This site asks a binder to satisfy a cluster of arginines, which need acids or hydrogen-bond acceptors, while also covering a nonpolar proline and methionine in a nearby loop. The target is the Mu-like prophage FluMu N-terminal domain-containing protein from Enterobacterales, and the binder is an antibody Fv. All structures and binding outcomes here are computed, not measured.

Target: MEKVIEITARREGFRRCGVAHSATTKEWPADAFTPEQLAVLKADPMLIVVERDKASGQNDAARGDELAAQLDTERQKVSELTAQLEEERQKVSELTAQLNAAQKTQKANKKEK

Starting design: VH: QVQLVQSGAEVKKPGASVKVSCKASGYFFPNDIISWVRQAPGQGLEWMGVINQRQPPQYAQKLQGRVTMTTDTSTSTAYMELRSLRSDDTAVYYCARYDYHGMDVWGQGTTVTVSS VL: DIQMTQSPSSLSASVGDRVTITCRASEDIEDNLSWYQQKPGKAPKLLIYAADKLLTGVPSRFSGSGSGTDFTLTISSLQPEDFATYYCQQELLPMTFGQGTKLEIK

Computed backbone of the complex, before any changes:
Amino acid sequence: MEKVIEITARREGFRRCGVAHSATTKEWPADAFTPEQLAVLKADPMLIVVERDKASGQNDAARGDELAAQLDTERQKVSELTAQLEEERQKVSELTAQLNAAQKTQKANKKEK
Amino acid sequence: QVQLVQSGAEVKKPGASVKVSCKASGYFFPNDIISWVRQAPGQGLEWMGVINQRQPPQYAQKLQGRVTMTTDTSTSTAYMELRSLRSDDTAVYYCARYDYHGMDVWGQGTTVTVSS
Amino acid sequence: DIQMTQSPSSLSASVGDRVTITCRASEDIEDNLSWYQQKPGKAPKLLIYAADKLLTGVPSRFSGSGSGTDFTLTISSLQPEDFATYYCQQELLPMTFGQGTKLEIK
């Protein structure tokens, strides 16, 4: 059975073992990484690493096309959710800064009295 | 509002253990990666390790065998236990959320003093 | 473990000055470098990740550059609130911090 390695990063462009990994799952040949490198990738909490058997046969080829289409859909959803999460984290950072500024102004006003 | 709230200061004797808690509020903890960092008085930052729900924790080599990091999903709390304390373990211990940008949210710190 | 060496260890500068702090990694870390600011008695604050990406809410006078082993944090026009200690940190596992650069305002 031919094996493949699927890698998905929690951050687009996250670099490990000489590769900029994507938030979209990428398939690699089983020998793309040494066993030592693969252990490093699997241990990193920013990476989702899955080893699986590759599909085979003509009926498997048709199923493979269907699964690829489904996988593309899910990858797009993950990419969109990742972008939304980044936007929300940016909003949280901005609101935190506004709160800190308001608290600083309130503190300064009390000091003036 | 995202905050990490840590347990209070501790005073310990050499040889004892300490367990510091780090409670997340304002979000669901199971998807977070928690890193632990300590700082001895007047010294720089020292990374201790990282944990998430789905993988074994990764610890700094210097602390292997003395540190255990765990999480409790039901209470959104991470724990760091350091055993066989020595005087040079005296430090402020921080937890931090490690996510898309890195360690962008930090706890307030927990002072641990190890003295005979 | 990858060692991170900051230069200088301490620095005095005036408000309005351009300040540069450097960080060298003992091995190639690609762009896996973050910069943190810490004020006395406070937890560190993330400024820059992935070598040159500024966190939202951080003033634009802060910038980062570099890749591989040599990295730079620049403050283009120093403000009074920038008095702090600055740390670089590499994000490979196990992670490591530089020893810190204390920035004092003259």

Numbering is sequential along each chain, with no antibody scheme. Initially, light-chain E30 and E91 form salt bridges with target R15 and R11, respectively, while heavy-chain I33, V50 and Y98 cover the patch formed by target P45 and M46.

## Tyrosines at polar contacts

As a result of heavy-chain Q55Y and light-chain E30Y, predicted affinity drops. Heavy-chain Q55 hydrogen-bonds to the backbone of target K42 and D44, and light-chain E30 pairs with target R15. Tyrosine offers neither amide nor charge, a plausible cost, though the mutant cannot be placed reliably.

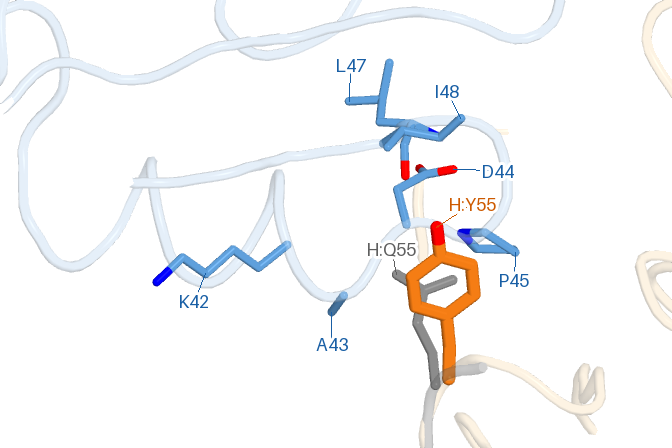
Heavy-chain Q55Y, old side chain gray and new orange, with target K42 to P45 in blue. These views use one predicted model apiece and draw its polar contacts as dashes; the discussion ignores those that don't recur across predictions.

## Hydrophobic heavy-chain loops

Combining heavy-chain N31Y, V50M, Q55L and D99Y yields a binder predicted to grip less firmly than the starting design. Leucine cannot reproduce glutamine's side-chain hydrogen bonds, and methionine may crowd target P45. Without a dependable pose, no single replacement can be blamed.

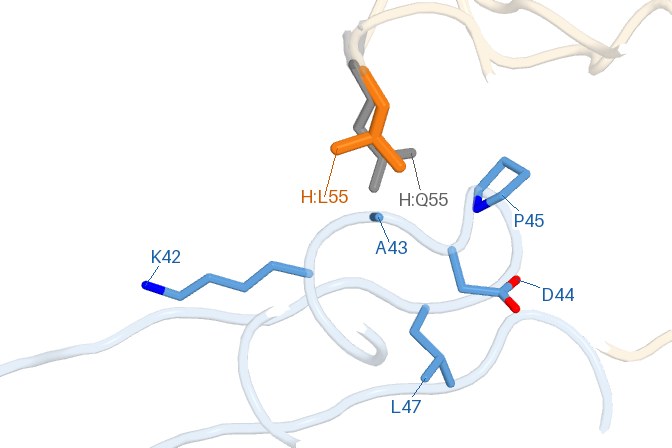
Heavy-chain Q55L, overlaid near target K42 to P45.

## An acid and a proline

Grafting heavy-chain Y100E and light-chain L93P onto the starting design leaves its modelled grip about unchanged, and neither is kept. In a shifted pose, glutamate retains tyrosine's backbone hydrogen bond and packing with target R11. Proline only grazes target D44 and P45, where leucine sits snugly.

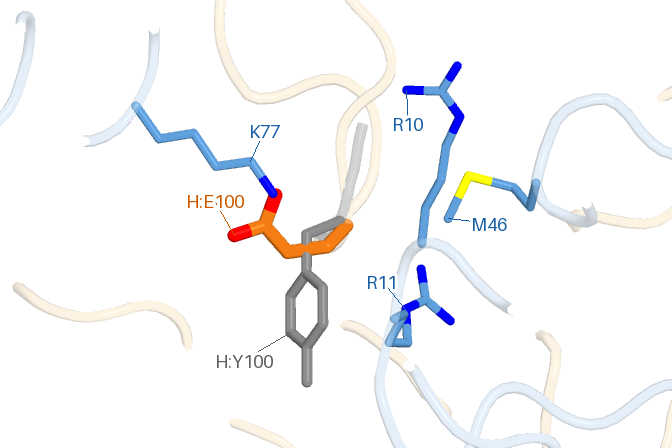
Heavy-chain Y100E with target R10, R11 and M46.

## A tyrosine and a proline

For heavy-chain Q55Y with light-chain L93P, the prediction is weaker binding. Both original residues touch the target segment from K42 to P45, so the pair may undermine its hydrogen bonding and packing together. The new arrangement is uncertain.

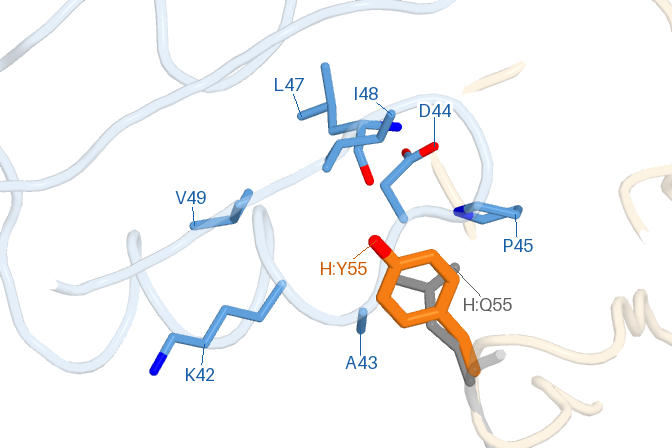
Heavy-chain Q55Y, overlaid beside target K42 to P45 and L47 to V49.

## Removing one ring, adding another

The change to heavy-chain Y98V and light-chain E30Y hurts predicted binding. No clear pose emerges, but valine probably falls short of target M46, which the original ring covers, and tyrosine cannot keep the salt bridge to target R15.

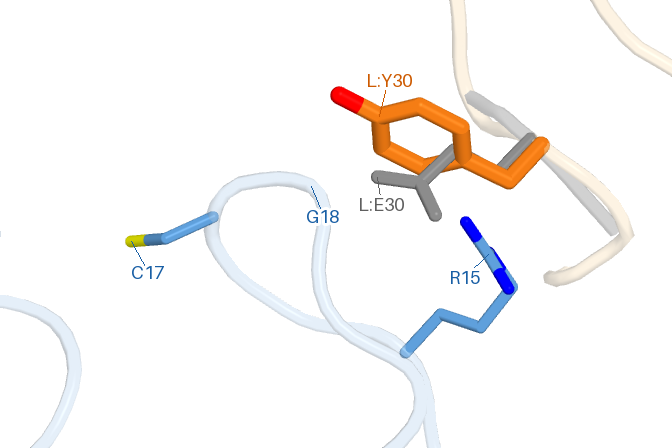
Light-chain E30Y, overlaid near target R15, C17 and G18.

## Valines in the heavy chain

The heavy-chain I33V and Y100V mutant is expected to bind worse. The isoleucine lies against target R10 and P45, and the tyrosine against target R11. Shorter side chains may leave gaps there, although the modelled complex is too uncertain to tell.

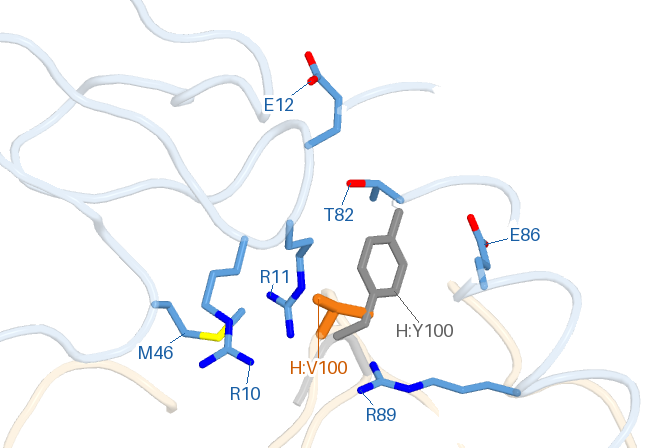
Heavy-chain Y100V, overlaid near target R10, R11 and M46.

## Histidine and tryptophan

With heavy-chain Y100H and light-chain N32W, computed affinity falls. Light-chain N32 hydrogen-bonds to target R16 and the backbone of target R15. An indole may be too bulky for that polar spot, but there is no trustworthy pose to check.

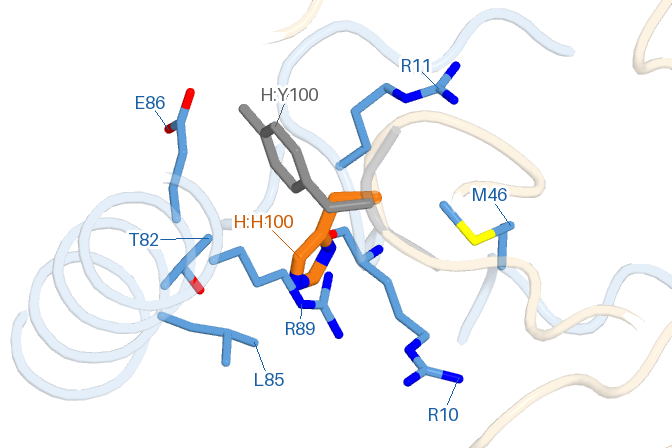
Heavy-chain Y100H, overlaid near target R10, R11 and M46.

## Polar residues facing arginines

Heavy-chain Y100Q with light-chain L92E yields a binder predicted to grip more firmly, and it becomes the best design so far. The pose shifts, and glutamine preserves the backbone hydrogen bond and packing with target R11. Glutamate touches target R16 less than leucine does. Longer-range charge attraction might help, but the contacts alone do not explain the gain.

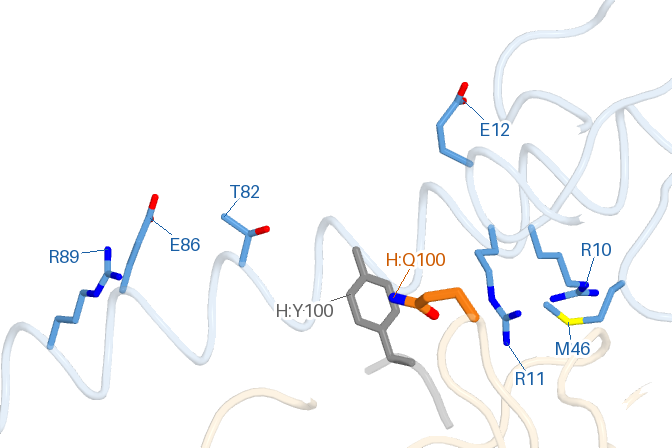
Heavy-chain Y100Q with target R10, R11, E12 and M46.

## Aromatics in CDR-H1 and CDR-L1

Grafting heavy-chain Y27F and light-chain N32Y onto the best design so far greatly loosens its predicted grip. Heavy-chain Y27 has no steady target contact, so suspicion falls on the ring replacing light-chain N32 beside target R15 and R16. The mutant's placement is unresolved.

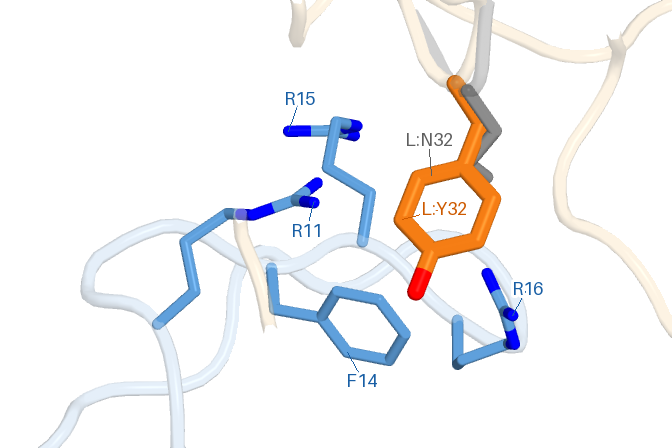
Light-chain N32Y, overlaid near target R11, F14, R15 and R16.

## Lysine and tryptophan

For heavy-chain R54K with light-chain D31W, the prediction is much weaker binding. Heavy-chain R54 hydrogen-bonds to the backbone of target P45 despite lying near the positive target R10. Lysine keeps that repulsion and may lose the bond, while tryptophan removes an acid beside target R15. No reliable pose separates these explanations.

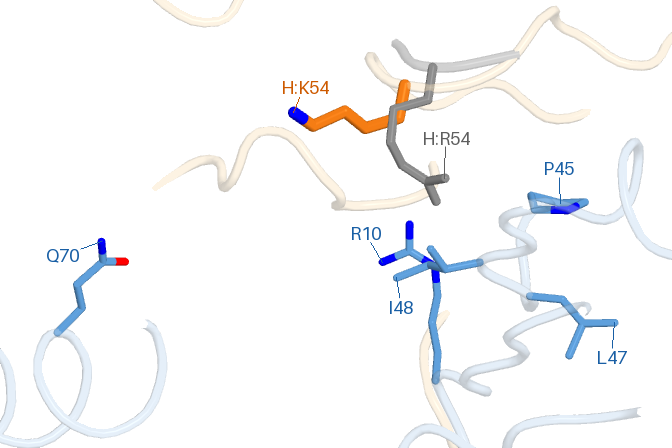
Heavy-chain R54K with target R10, P45, L47 and I48.

## Across the heavy-chain loops

Together, heavy-chain N31W, I33F, Q55M and Q100E hurt predicted binding badly. The larger rings may crowd target R10, and methionine lacks the amide that suits the backbone of target K42 and D44. Both ideas are tentative, since the mutant finds no convincing orientation.

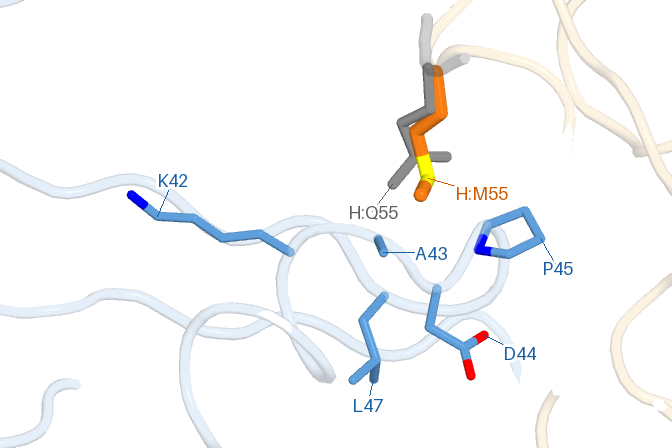
Heavy-chain Q55M, overlaid near target K42 to P45.

## Leucine and tryptophan

The heavy-chain N52L and Q100W mutant is expected to bind far worse. The asparagine only brushes target P45, whereas the glutamine lies against target R11. Tryptophan may fit poorly there, but without a credible pose the cause stays open.

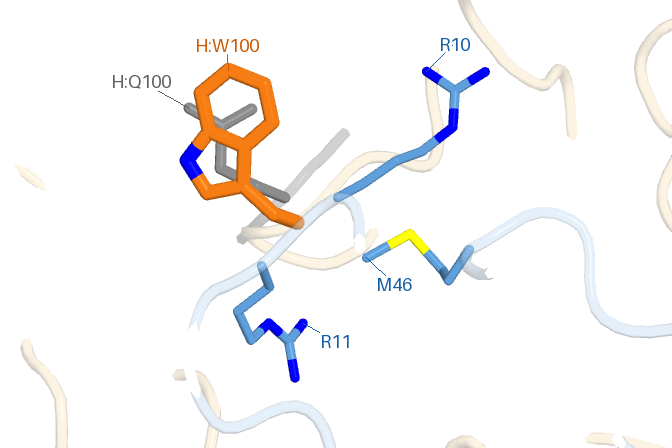
Heavy-chain Q100W, overlaid near target R10, R11 and M46.

## Aromatics in both CDR3 loops

As a result of heavy-chain Y98W and light-chain E92Y, predicted affinity rises, and both are carried forward. Tryptophan covers target P45 as well as M46, and the new tyrosine rests against target R16, which glutamate hardly reaches. Broader packing at either place could account for the gain. Heavy-chain Q55 also moves a hydrogen bond from the backbone of target D44 to that of A43.

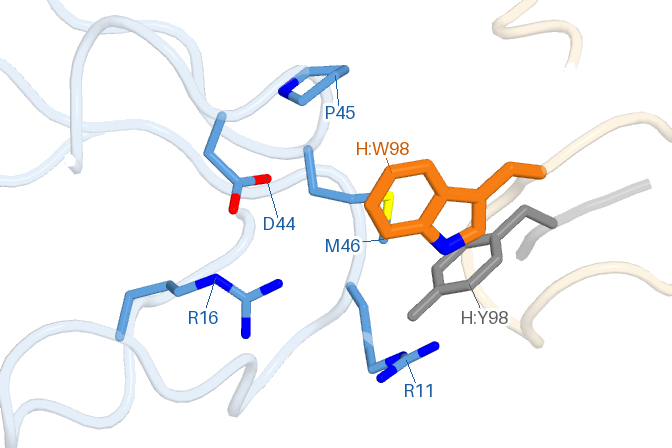
Heavy-chain Y98W with target R11, R16, P45 and M46.

## Phenylalanine and glutamate

Heavy-chain W98F with light-chain Y92E yields a binder predicted to grip less firmly than the best design so far. In a shifted pose, phenylalanine keeps target M46 but loses P45, and glutamate again just skims target R16. Heavy-chain V50 picks up target P45, apparently without compensating.

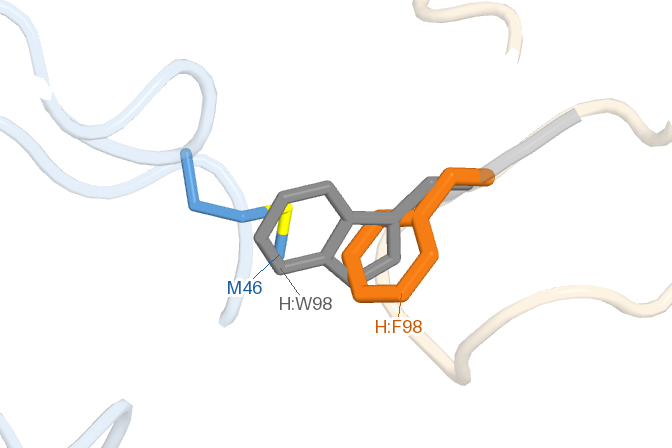
Heavy-chain W98F with target M46.

## Larger rings in CDR-L3

Grafting light-chain Y92W and L93F onto the best design so far loosens its modelled grip. Tryptophan adds contact with target F14 and a hydrogen bond to the target R15 backbone, and phenylalanine reaches target D44. However, light-chain N32 and E91 lose their hydrogen bonds to target R16, as does heavy-chain Q55 to target A43. Those losses may outweigh the added packing.

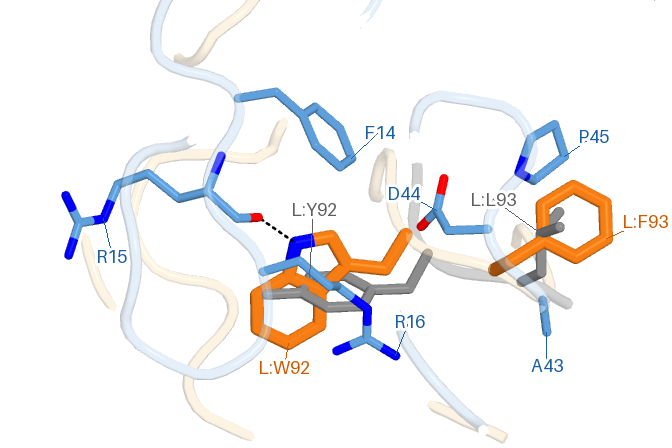
Light-chain Y92W and L93F with target F14 to R16 and A43 to P45.

## Amides in both CDR1 loops

For heavy-chain Y27N and F28N with light-chain D31N and N32Q, the prediction is improved binding, and all are kept. Heavy-chain N28 gains a hydrogen bond to target D72, while heavy-chain N27 makes no steady contact. Light-chain Q32 trades asparagine's hydrogen bonds for packing along target R15, from which light-chain N31 eases away. Heavy-chain W98 also reaches target F14. The credit cannot be apportioned.

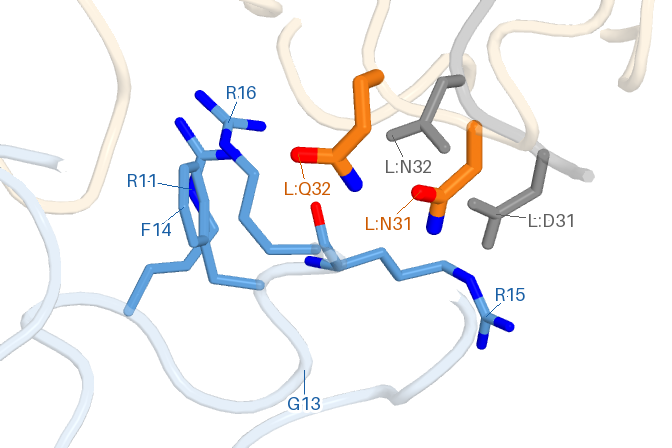
Light-chain N32Q and D31N with target R11 and G13 to R16.

## Reshaping CDR-H2

The change to heavy-chain N52F and Q55T helps predicted binding, and both are kept. Phenylalanine settles against target P45, which asparagine scarcely meets. Threonine gives up glutamine's hydrogen bond to the target K42 backbone and nestles against target A43. A ring on proline and a compact neighbour for alanine are both plausible contributors.

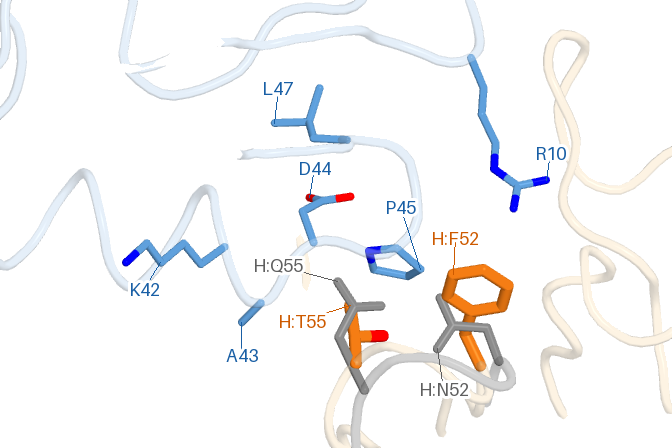
Heavy-chain Q55T and N52F with target R10 and K42 to P45.

## What the target wants

This last mutant is the best overall, predicted to bind far better than the start, with moderate confidence in its modelled interface. It carries heavy-chain Y27N, F28N, N52F, Q55T, Y98W and Y100Q, and light-chain D31N, N32Q and L92Y.

Final design: VH: QVQLVQSGAEVKKPGASVKVSCKASGNNFPNDIISWVRQAPGQGLEWMGVIFQRTPPQYAQKLQGRVTMTTDTSTSTAYMELRSLRSDDTAVYYCARWDQHGMDVWGQGTTVTVSS VL: DIQMTQSPSSLSASVGDRVTITCRASEDIENQLSWYQQKPGKAPKLLIYAADKLLTGVPSRFSGSGSGTDFTLTISSLQPEDFATYYCQQEYLPMTFGQGTKLEIK

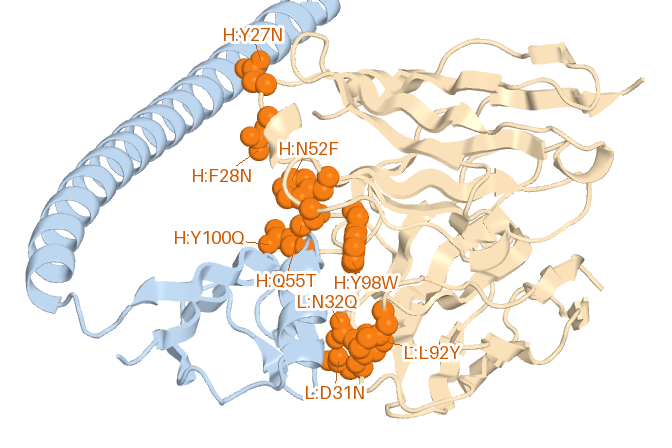
The final complex, target pale blue and binder pale orange, with side chains that differ from the start as orange spheres.

The predictions favor broad nonpolar cover over target F14, P45 and M46, shared among heavy-chain I33, F52 and W98. Next to it, compact heavy-chain T55 touches target A43, whose backbone hydrogen-bonds to heavy-chain Q58. Around the arginines they favor acids at light-chain 30 and 91, paired with target R15 and R11, plus side chains that lie alongside: heavy-chain Q100 on target R11, light-chain Q32 on target R15 and light-chain Y92 on target R16. The backbones of heavy-chain N31 and Q100 and light-chain E91 add hydrogen bonds to target R10, R11 and R16, respectively.

Since replacements always come in groups, the warnings are provisional. The predictions disfavor mutants with aromatics at light-chain 30 to 32, with tyrosine, leucine or methionine at heavy-chain 55, or with a smaller residue at heavy-chain 98. They also disfavor extra bulk in CDR-L3 when it comes at the expense of hydrogen bonds to target R16.